Side-chain swaps in a minibinder against a DUF2577 protein

The target was a DUF2577 domain-containing protein from Bacillota.

Target sequence: MSDANGLVETLKRAAIEAVDAKKPVCIYFGNVISASPLQINVEQKMTLGEKQLVLSRNVTDFKTMVTVDWATQSSLETHTHTVKGRDNSGDGIDLTTGEEDLAHTHRIRGKKEITVHNGLAVGDEVILFRQQEGQKFIVWDRIGK

Starting minibinder: SEKMTKEEFKELFMANADAMFADAKPLLKEYLGFGSKEALEALQRELAEALANHPRYQHLFPN

The two are predicted to dock like this:
């Protein structure tokens, strides 16, 4: 005694309930009102603390590698530098500048590790993501000034 | 100082979205359950729309 219309309605209801159970991700804007401890006011309606916040790397202090090619400022005082390296046979060499130079520059070239101080500060406006009714907000990036 | 339309802004945003979201993908998966390319693209389009209407960006658009 199967009822094809009843089965179809049951399947339709299950599909609707599956869609309704999915929690959409919502976008919010907030303002940093305290940096330590971190507090963000979201749309002047709620204040989020560190327990509700997950920071993307872009809103933290983080380390990265950069390729640089820059020179130091000239010095008017006598000084020396030692550059340690190896020749093509792997032998170590030391090079020392002359002490009578009154003005010169040095080149800094290659991949260097830097720290980007991109942590949140009071007054920053940020973009947040949250699953609807979820407890965690991802702080993705700040809005440009 | 040249103005752009909101549609041009959203197109520019979407053209760069993969790079801008590279660091966010693991967080979206872990905390929000995002798993599909389609869901991520929908979020990115919604963000582009929200930014196009955000007060700080209105100077980019003609009246």

All structures and binding outcomes here came from computation, and none was measured.

The first candidate, Leu28Phe + Tyr31Gly + Phe34Pro, was predicted to be a poorer binder than the starting design. Binder Tyr31 had rested against target Val54 and Lys136, Phe34 against target Val25, and Leu28 had only grazed the surface. No reliable pose emerged. Lost aromatic packing or a helix loosened by glycine could have been responsible.

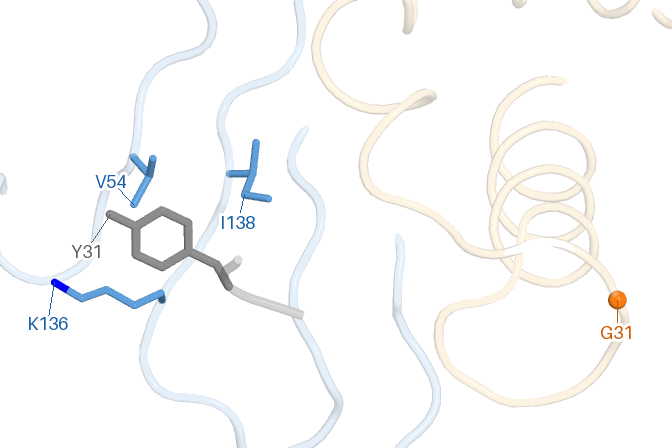
Tyr31Gly is overlaid on the earlier pose, with the old side chain gray, the new residue orange, and target Val54, Lys136 and Ile138 blue. Here and below, any dashes link polar atoms that lie close in one sampled model; only those that persist from model to model count as bonds in the text.

Tyr31Trp was expected to leave the binder less able to bind the target. Tyrosine's packing against target Val54 and Lys136 gave way to an uncertain placement. Since tryptophan is also aromatic, the site seemed sensitive to the ring's size or shape.

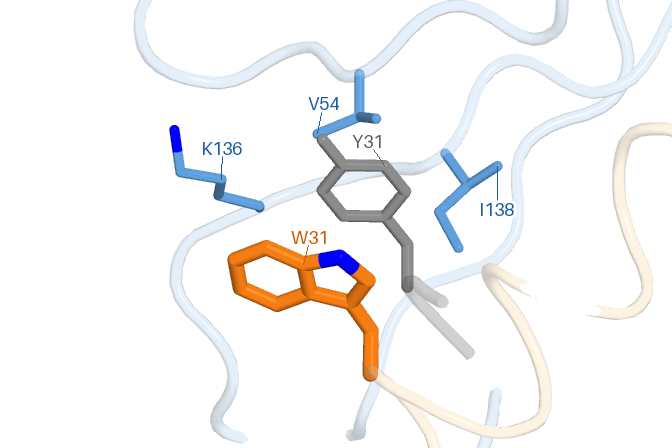
Tyr31Trp is shown beside target Val54, Lys136 and Ile138.

As a variant of the incumbent, still the starting design, His54Asn + Phe61Tyr was modelled as a weaker binder. In a binder loop, His54 had touched target Phe29 and Ile143 and hydrogen-bonded to Glu125, while binder Phe61 had no lasting contact. The smaller asparagine may have covered that hydrophobic patch poorly, but the pose was uncertain and the swaps were not separated.

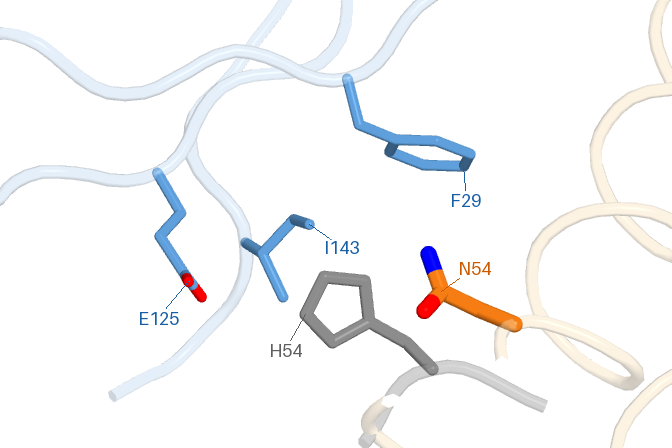
His54Asn is shown with target Phe29, Glu125 and Ile143.

All told, Leu43Ile + Glu46Tyr + Tyr57His was predicted to bind more weakly. On the binder's second helix, Leu43 had covered target Val25, Ile27 and Phe129, and Glu46 had leaned on Ile27. On the third, Tyr57 had met target Ile143. Both patches changed at once, and with no dependable pose the loss could not be traced to either.

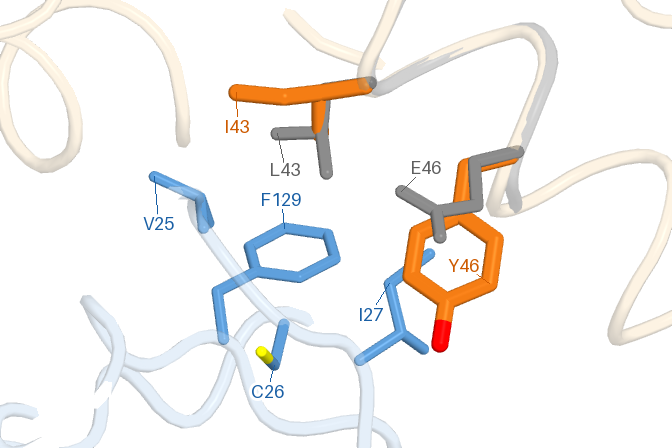
Glu46Tyr and Leu43Ile are overlaid on the earlier pose near target Val25, Cys26, Ile27 and Phe129.

For Asp23Glu + Leu27Met + Leu43Glu, the model expected binding to fall. From the binder's first helix, Asp23 had formed a salt bridge with target Arg57, and Leu27 had lain against target Val54, Ser56 and Ile138. The candidate could not be placed reliably. A charge on the hydrophobic patch under binder Leu43 was one plausible cost.

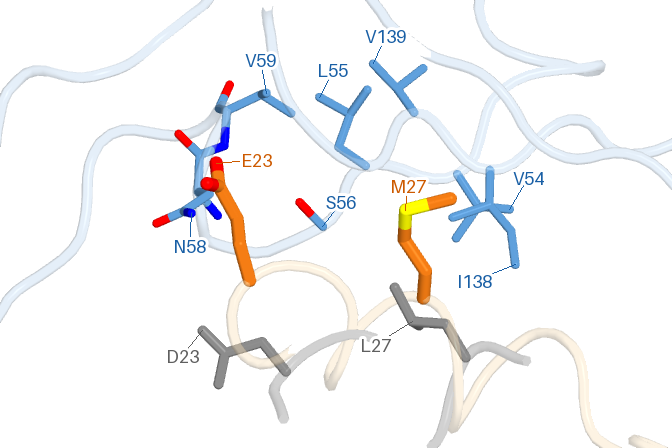
Leu27Met and Asp23Glu are overlaid on the earlier pose with target Val54, Leu55, Ser56, Asn58, Val59, Ile138 and Val139.

Computationally, the binder carrying Ala24Asp bound unfavorably compared with the incumbent. The alanine, on the first helix, had just brushed target Trp140, and the aspartate version had no convincing pose. In these surroundings, the carboxylate may have given up water without finding a suitable partner.

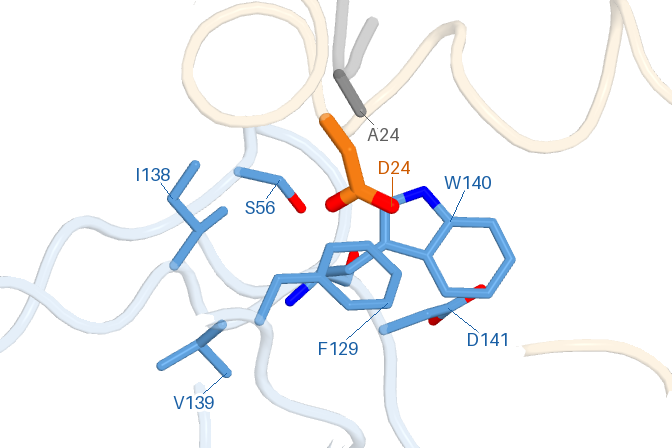
Ala24Asp is overlaid on the earlier pose among target Ser56, Phe129, Ile138, Val139, Trp140 and Asp141.

Met20Val + Phe21Ile + Glu46Ile gave what was predicted to be a poorer binder. Binder Met20 and Phe21 had both pressed on target Trp140, with Met20 adding a backbone hydrogen bond and Phe21 reaching target Phe129. The new contacts were unresolved. Beta-branched residues suit helices less well and may have fallen short of these rings, though the swap beside target Ile27 could also have mattered.

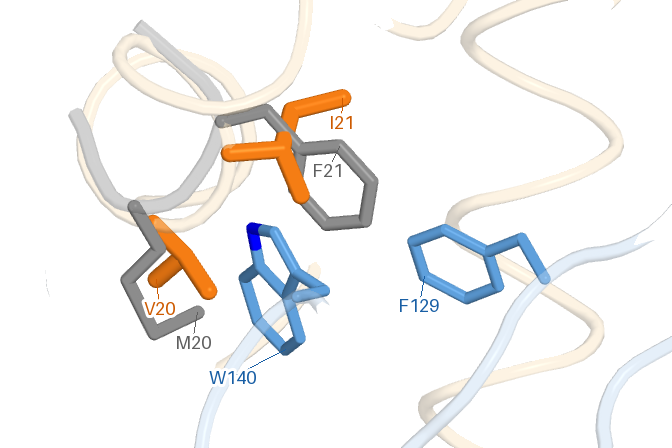
Met20Val and Phe21Ile are overlaid on the earlier pose beside target Phe129 and Trp140.

Glu46Gln was expected to leave the binder about as able to bind as before. Glutamate had packed against target Ile27, whereas glutamine only skimmed Val25 and Ile27. The charge seemed to contribute little beside these nonpolar residues. The incumbent stayed.

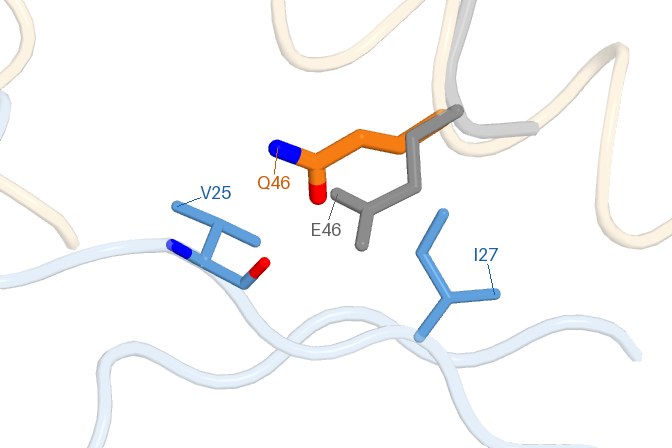
Glu46Gln is shown with target Val25 and Ile27.

Set against the incumbent, Leu27Met + Glu46Leu + Ala50Asn was modelled as a weaker binder. Binder Ala50 had sat against target Phe29, where a larger, polar asparagine might fit badly. However, the other swaps altered residues facing target Val54, Ser56, Ile138 and Ile27, and no trustworthy pose distinguished the effects.

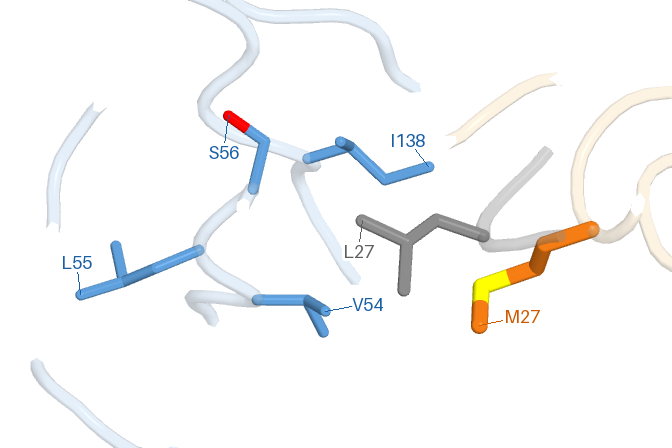
Leu27Met is overlaid on the earlier pose near target Val54, Leu55, Ser56 and Ile138.

Overall, Leu28Glu + His54Met was predicted to bind more weakly. Binder Leu28 had lain at the edge of target Phe129 and Ile138, probably an awkward place for a charge. Methionine also replaced the binder ring that had met target Phe29, Glu125 and Ile143. The placement was uncertain, and either swap could have contributed.

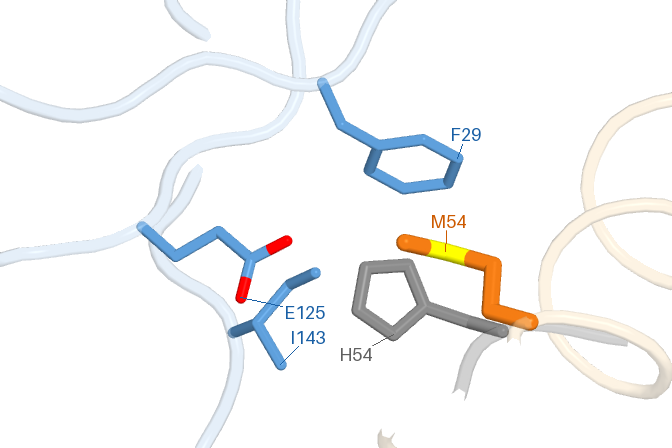
His54Met is overlaid on the earlier pose with target Phe29, Glu125 and Ile143.

For Glu46Gln + Leu47Val + Arg56Lys, the model expected binding to hold. Binder Val47 kept leucine's contacts with target Ile27, Phe129 and Trp140 and added Ile127. Binder Lys56 preserved the salt bridge to target Glu125 but lost arginine's contacts with Ile143 and Gly144. Elsewhere in the binder, Tyr57 bonded to the target Gly144 backbone, Phe13 reached target Trp140, and Leu51 left target Phe29. Gains and losses apparently balanced, and the swaps were not kept.

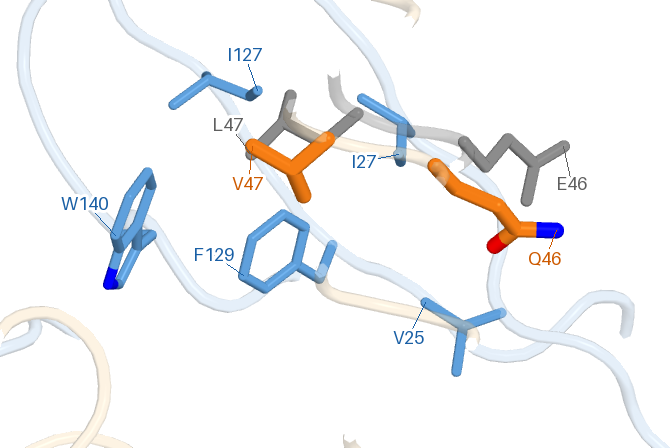
Leu47Val and Glu46Gln are shown with target Val25, Ile27, Ile127, Phe129 and Trp140.

In the computation, Ala24Asp + Glu46Gln + Leu47Thr bound favorably compared with the incumbent and replaced it. Binder Asp24 now hydrogen-bonded to target Trp140, and Gln46 to the backbone of target Val25. Binder Thr47 only brushed the patch leucine had covered. Binder Phe13, Tyr31 and Ala50 gained packing on target Trp140, Ile138 and Ile27, respectively, while binder Leu43 lost Ile27. Alone, Ala24Asp had ranked worse and Glu46Gln level, so the benefit depended on context. Perhaps the smaller threonine let the helices settle where those bonds could form.

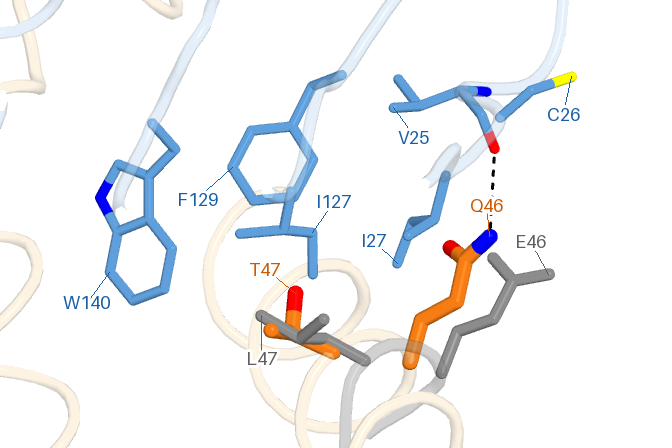
Leu47Thr and Glu46Gln are shown with target Val25, Cys26, Ile27, Ile127, Phe129 and Trp140.

Tyr31Lys + Leu51Tyr was predicted to make a far poorer binder than the new incumbent. Binder Tyr31 had covered target Val54, Lys136 and Ile138, and Leu51 had met target Phe29. No credible pose remained. Lysine may have been repelled by target Lys136, or tyrosine may have crowded Phe29.

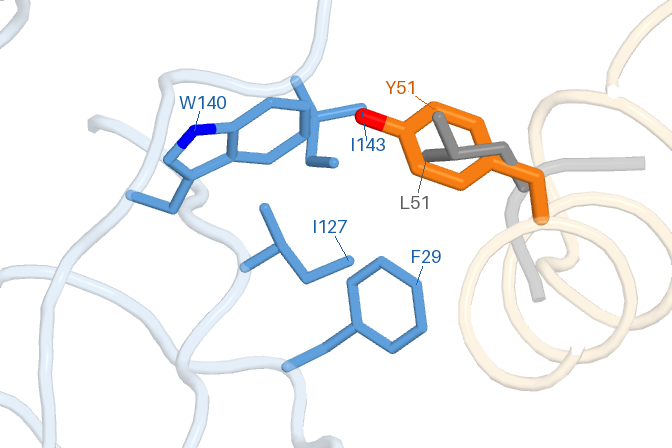
Leu51Tyr is shown among target Phe29, Ile127, Trp140 and Ile143.

Asp23Asn + Gly35Asp was expected to leave the binder better able to bind, and both swaps were carried forward. Binder Asn23 rested against target Arg57 in place of the salt bridge, while loop position 35 had no persistent target contact before or after. The contacts did not explain the gain.

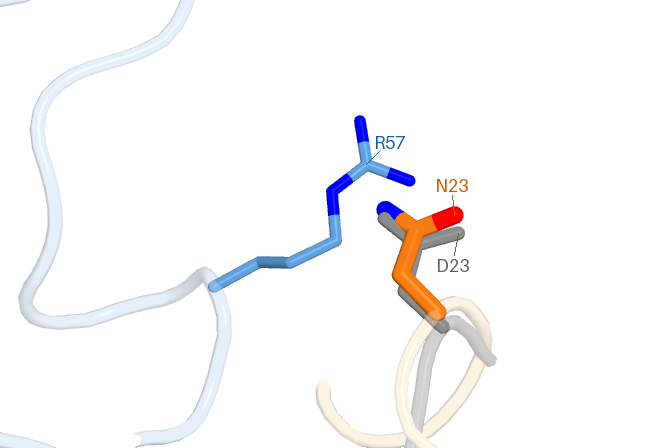
Asp23Asn is shown beside target Arg57.

As a variant of that incumbent, Phe21Leu + Asn23Phe was modelled as a much weaker binder. Binder Leu21 kept target Trp140 but no longer reached Phe129, while binder Phe23 spread over target Arg57, Asn58 and Phe62. Target Trp140 lost its hydrogen bond to binder Asp24 and its packing with Met20, lying against Asp24 and Leu28 instead. The added surface apparently could not offset the disturbance around the target's aromatic pair.

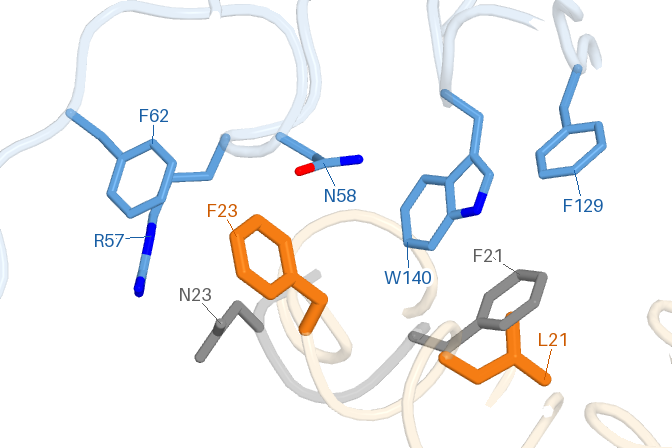
Asn23Phe and Phe21Leu are shown with target Arg57, Asn58, Phe62, Phe129 and Trp140.

All told, Phe34Ile was predicted to bind more strongly, and it became the incumbent. This binder loop residue now touched target Val25 only lightly. Binder Asp24 gained a hydrogen bond to target Ser56 and Thr47 settled on target Phe129, although binder Leu27 drew away from target Ser56 and Ile138. Less bulk in the loop may have allowed better seating elsewhere.

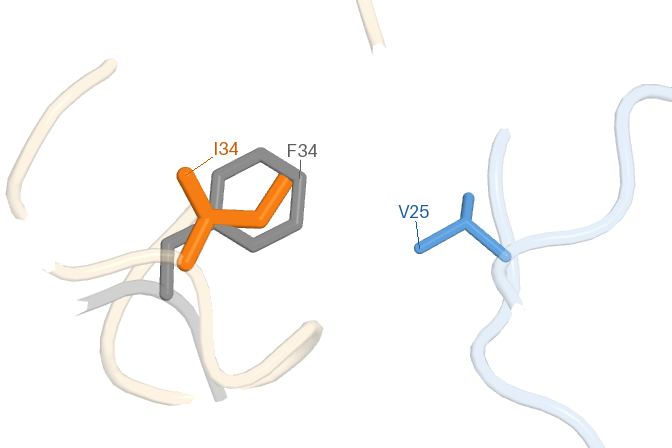
Phe34Ile is shown beside target Val25.

For Thr47Phe, the model expected binding to fall sharply. The ring reached target Ile127 and Trp140 as well as Phe129, but binder Phe13 and Met20 both lost Trp140. Binder Asp24 traded its hydrogen bond with target Ser56 for one to the Arg57 backbone. The large side chain seemed to win its own contacts at the first helix's expense.

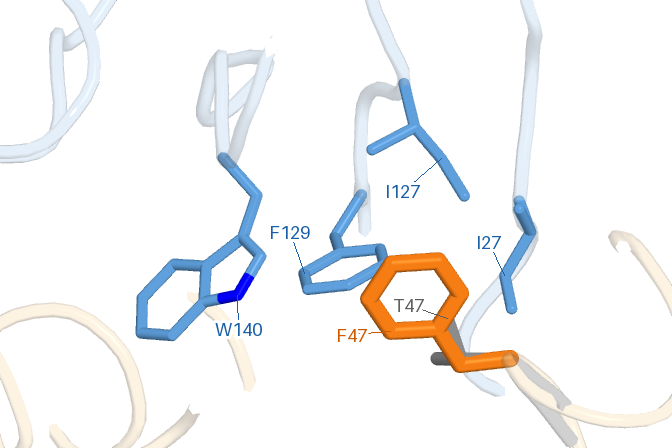
Thr47Phe is shown with target Ile27, Ile127, Phe129 and Trp140.

Computationally, Phe13Tyr + Phe21Glu + Leu51Met bound unfavorably compared with the incumbent. The pose shifted, binder positions 13 and 21 lost steady contact, and Met20 came off target Trp140. Binder Asp24 lost its hydrogen bonds to target Ser56 and Trp140, while Met51 kept target Phe29 and exchanged Ile127 for Ile143. A charge facing target Phe129 and Trp140 was a plausible cause, though it was not tested alone.

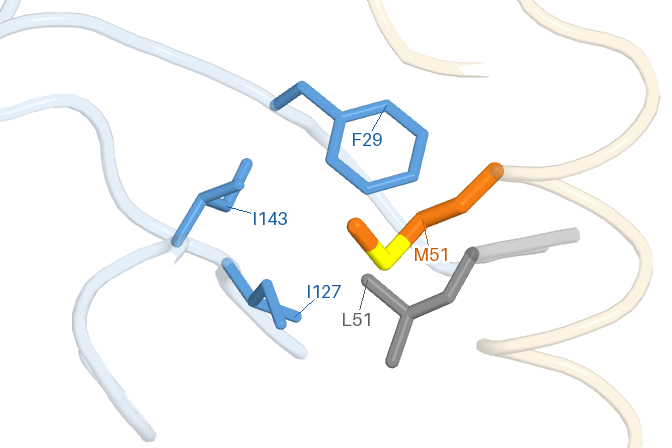
Leu51Met is shown with target Phe29, Ile127 and Ile143.

Leu43Phe + His54Leu was predicted to be on par with the incumbent, which stayed. Binder Phe43 still covered target Val25 and Phe129. Binder Leu54 kept target Phe29 and Ile143 without histidine's hydrogen bond to Glu125, and binder Leu27 regained target Ile138. That bond appeared dispensable here, or was offset by packing.

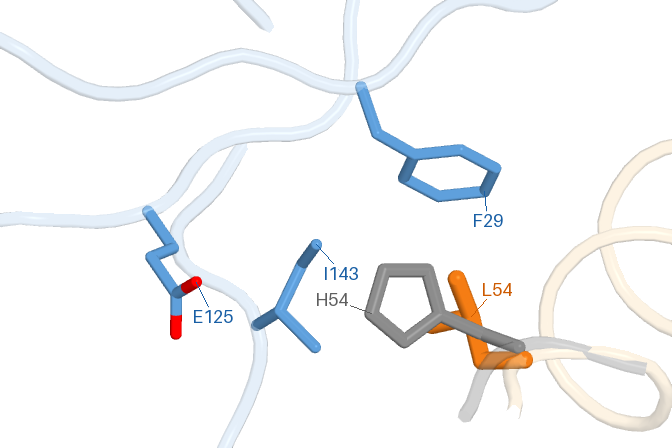
His54Leu is shown with target Phe29, Glu125 and Ile143.

The best design overall carried Asp23Asn + Ala24Asp + Phe34Ile + Gly35Asp + Glu46Gln + Leu47Thr. Its interface was confidently modelled, and its predicted binding was far better than that of the start.

Final minibinder: SEKMTKEEFKELFMANADAMFANDKPLLKEYLGIDSKEALEALQRQTAEALANHPRYQHLFPN

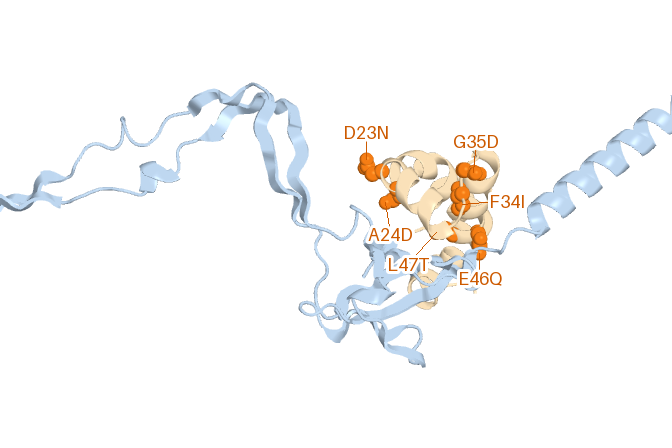
The final complex is shown with the target pale blue, the binder pale orange, and side chains that differ from the start as orange spheres.

The predictions favored a binder that covered the target's hydrophobic strands with closely fitted side chains. On the first helix, that meant Phe13, Met20 and Phe21 around target Trp140, with Phe21 also reaching Phe129. It also meant tyrosine at 31 against target Val54, Lys136 and Ile138. Binder Leu32, never varied, packed broadly and made a backbone hydrogen bond to target Gln131.

Further along the binder, the favored pattern was a hydrophobic residue at 43 over target Val25 and Phe129, compact threonine at 47, and Ala50 and Leu51 against target Phe29. Histidine or leucine at 54 could cover target Phe29 and Ile143, and a positive residue at 56 paired with target Glu125. Isoleucine was preferred to phenylalanine at loop position 34. Binder Asp24 bonded to target Ser56 and Trp140, and Gln46 to the target Val25 backbone, but these polar residues were favored only in the company of Thr47. The salt bridge to target Arg57 was not required.

The predictions argued most directly against tryptophan at binder position 31, phenylalanine at 47 and aspartate at 24 on its own. Less certainly, because those swaps came in groups, they disfavored charges at 21, 28, 31 and 43 and the loss of the ring at 21. Extra local contact was a poor trade when it disturbed the arrangement around target Trp140.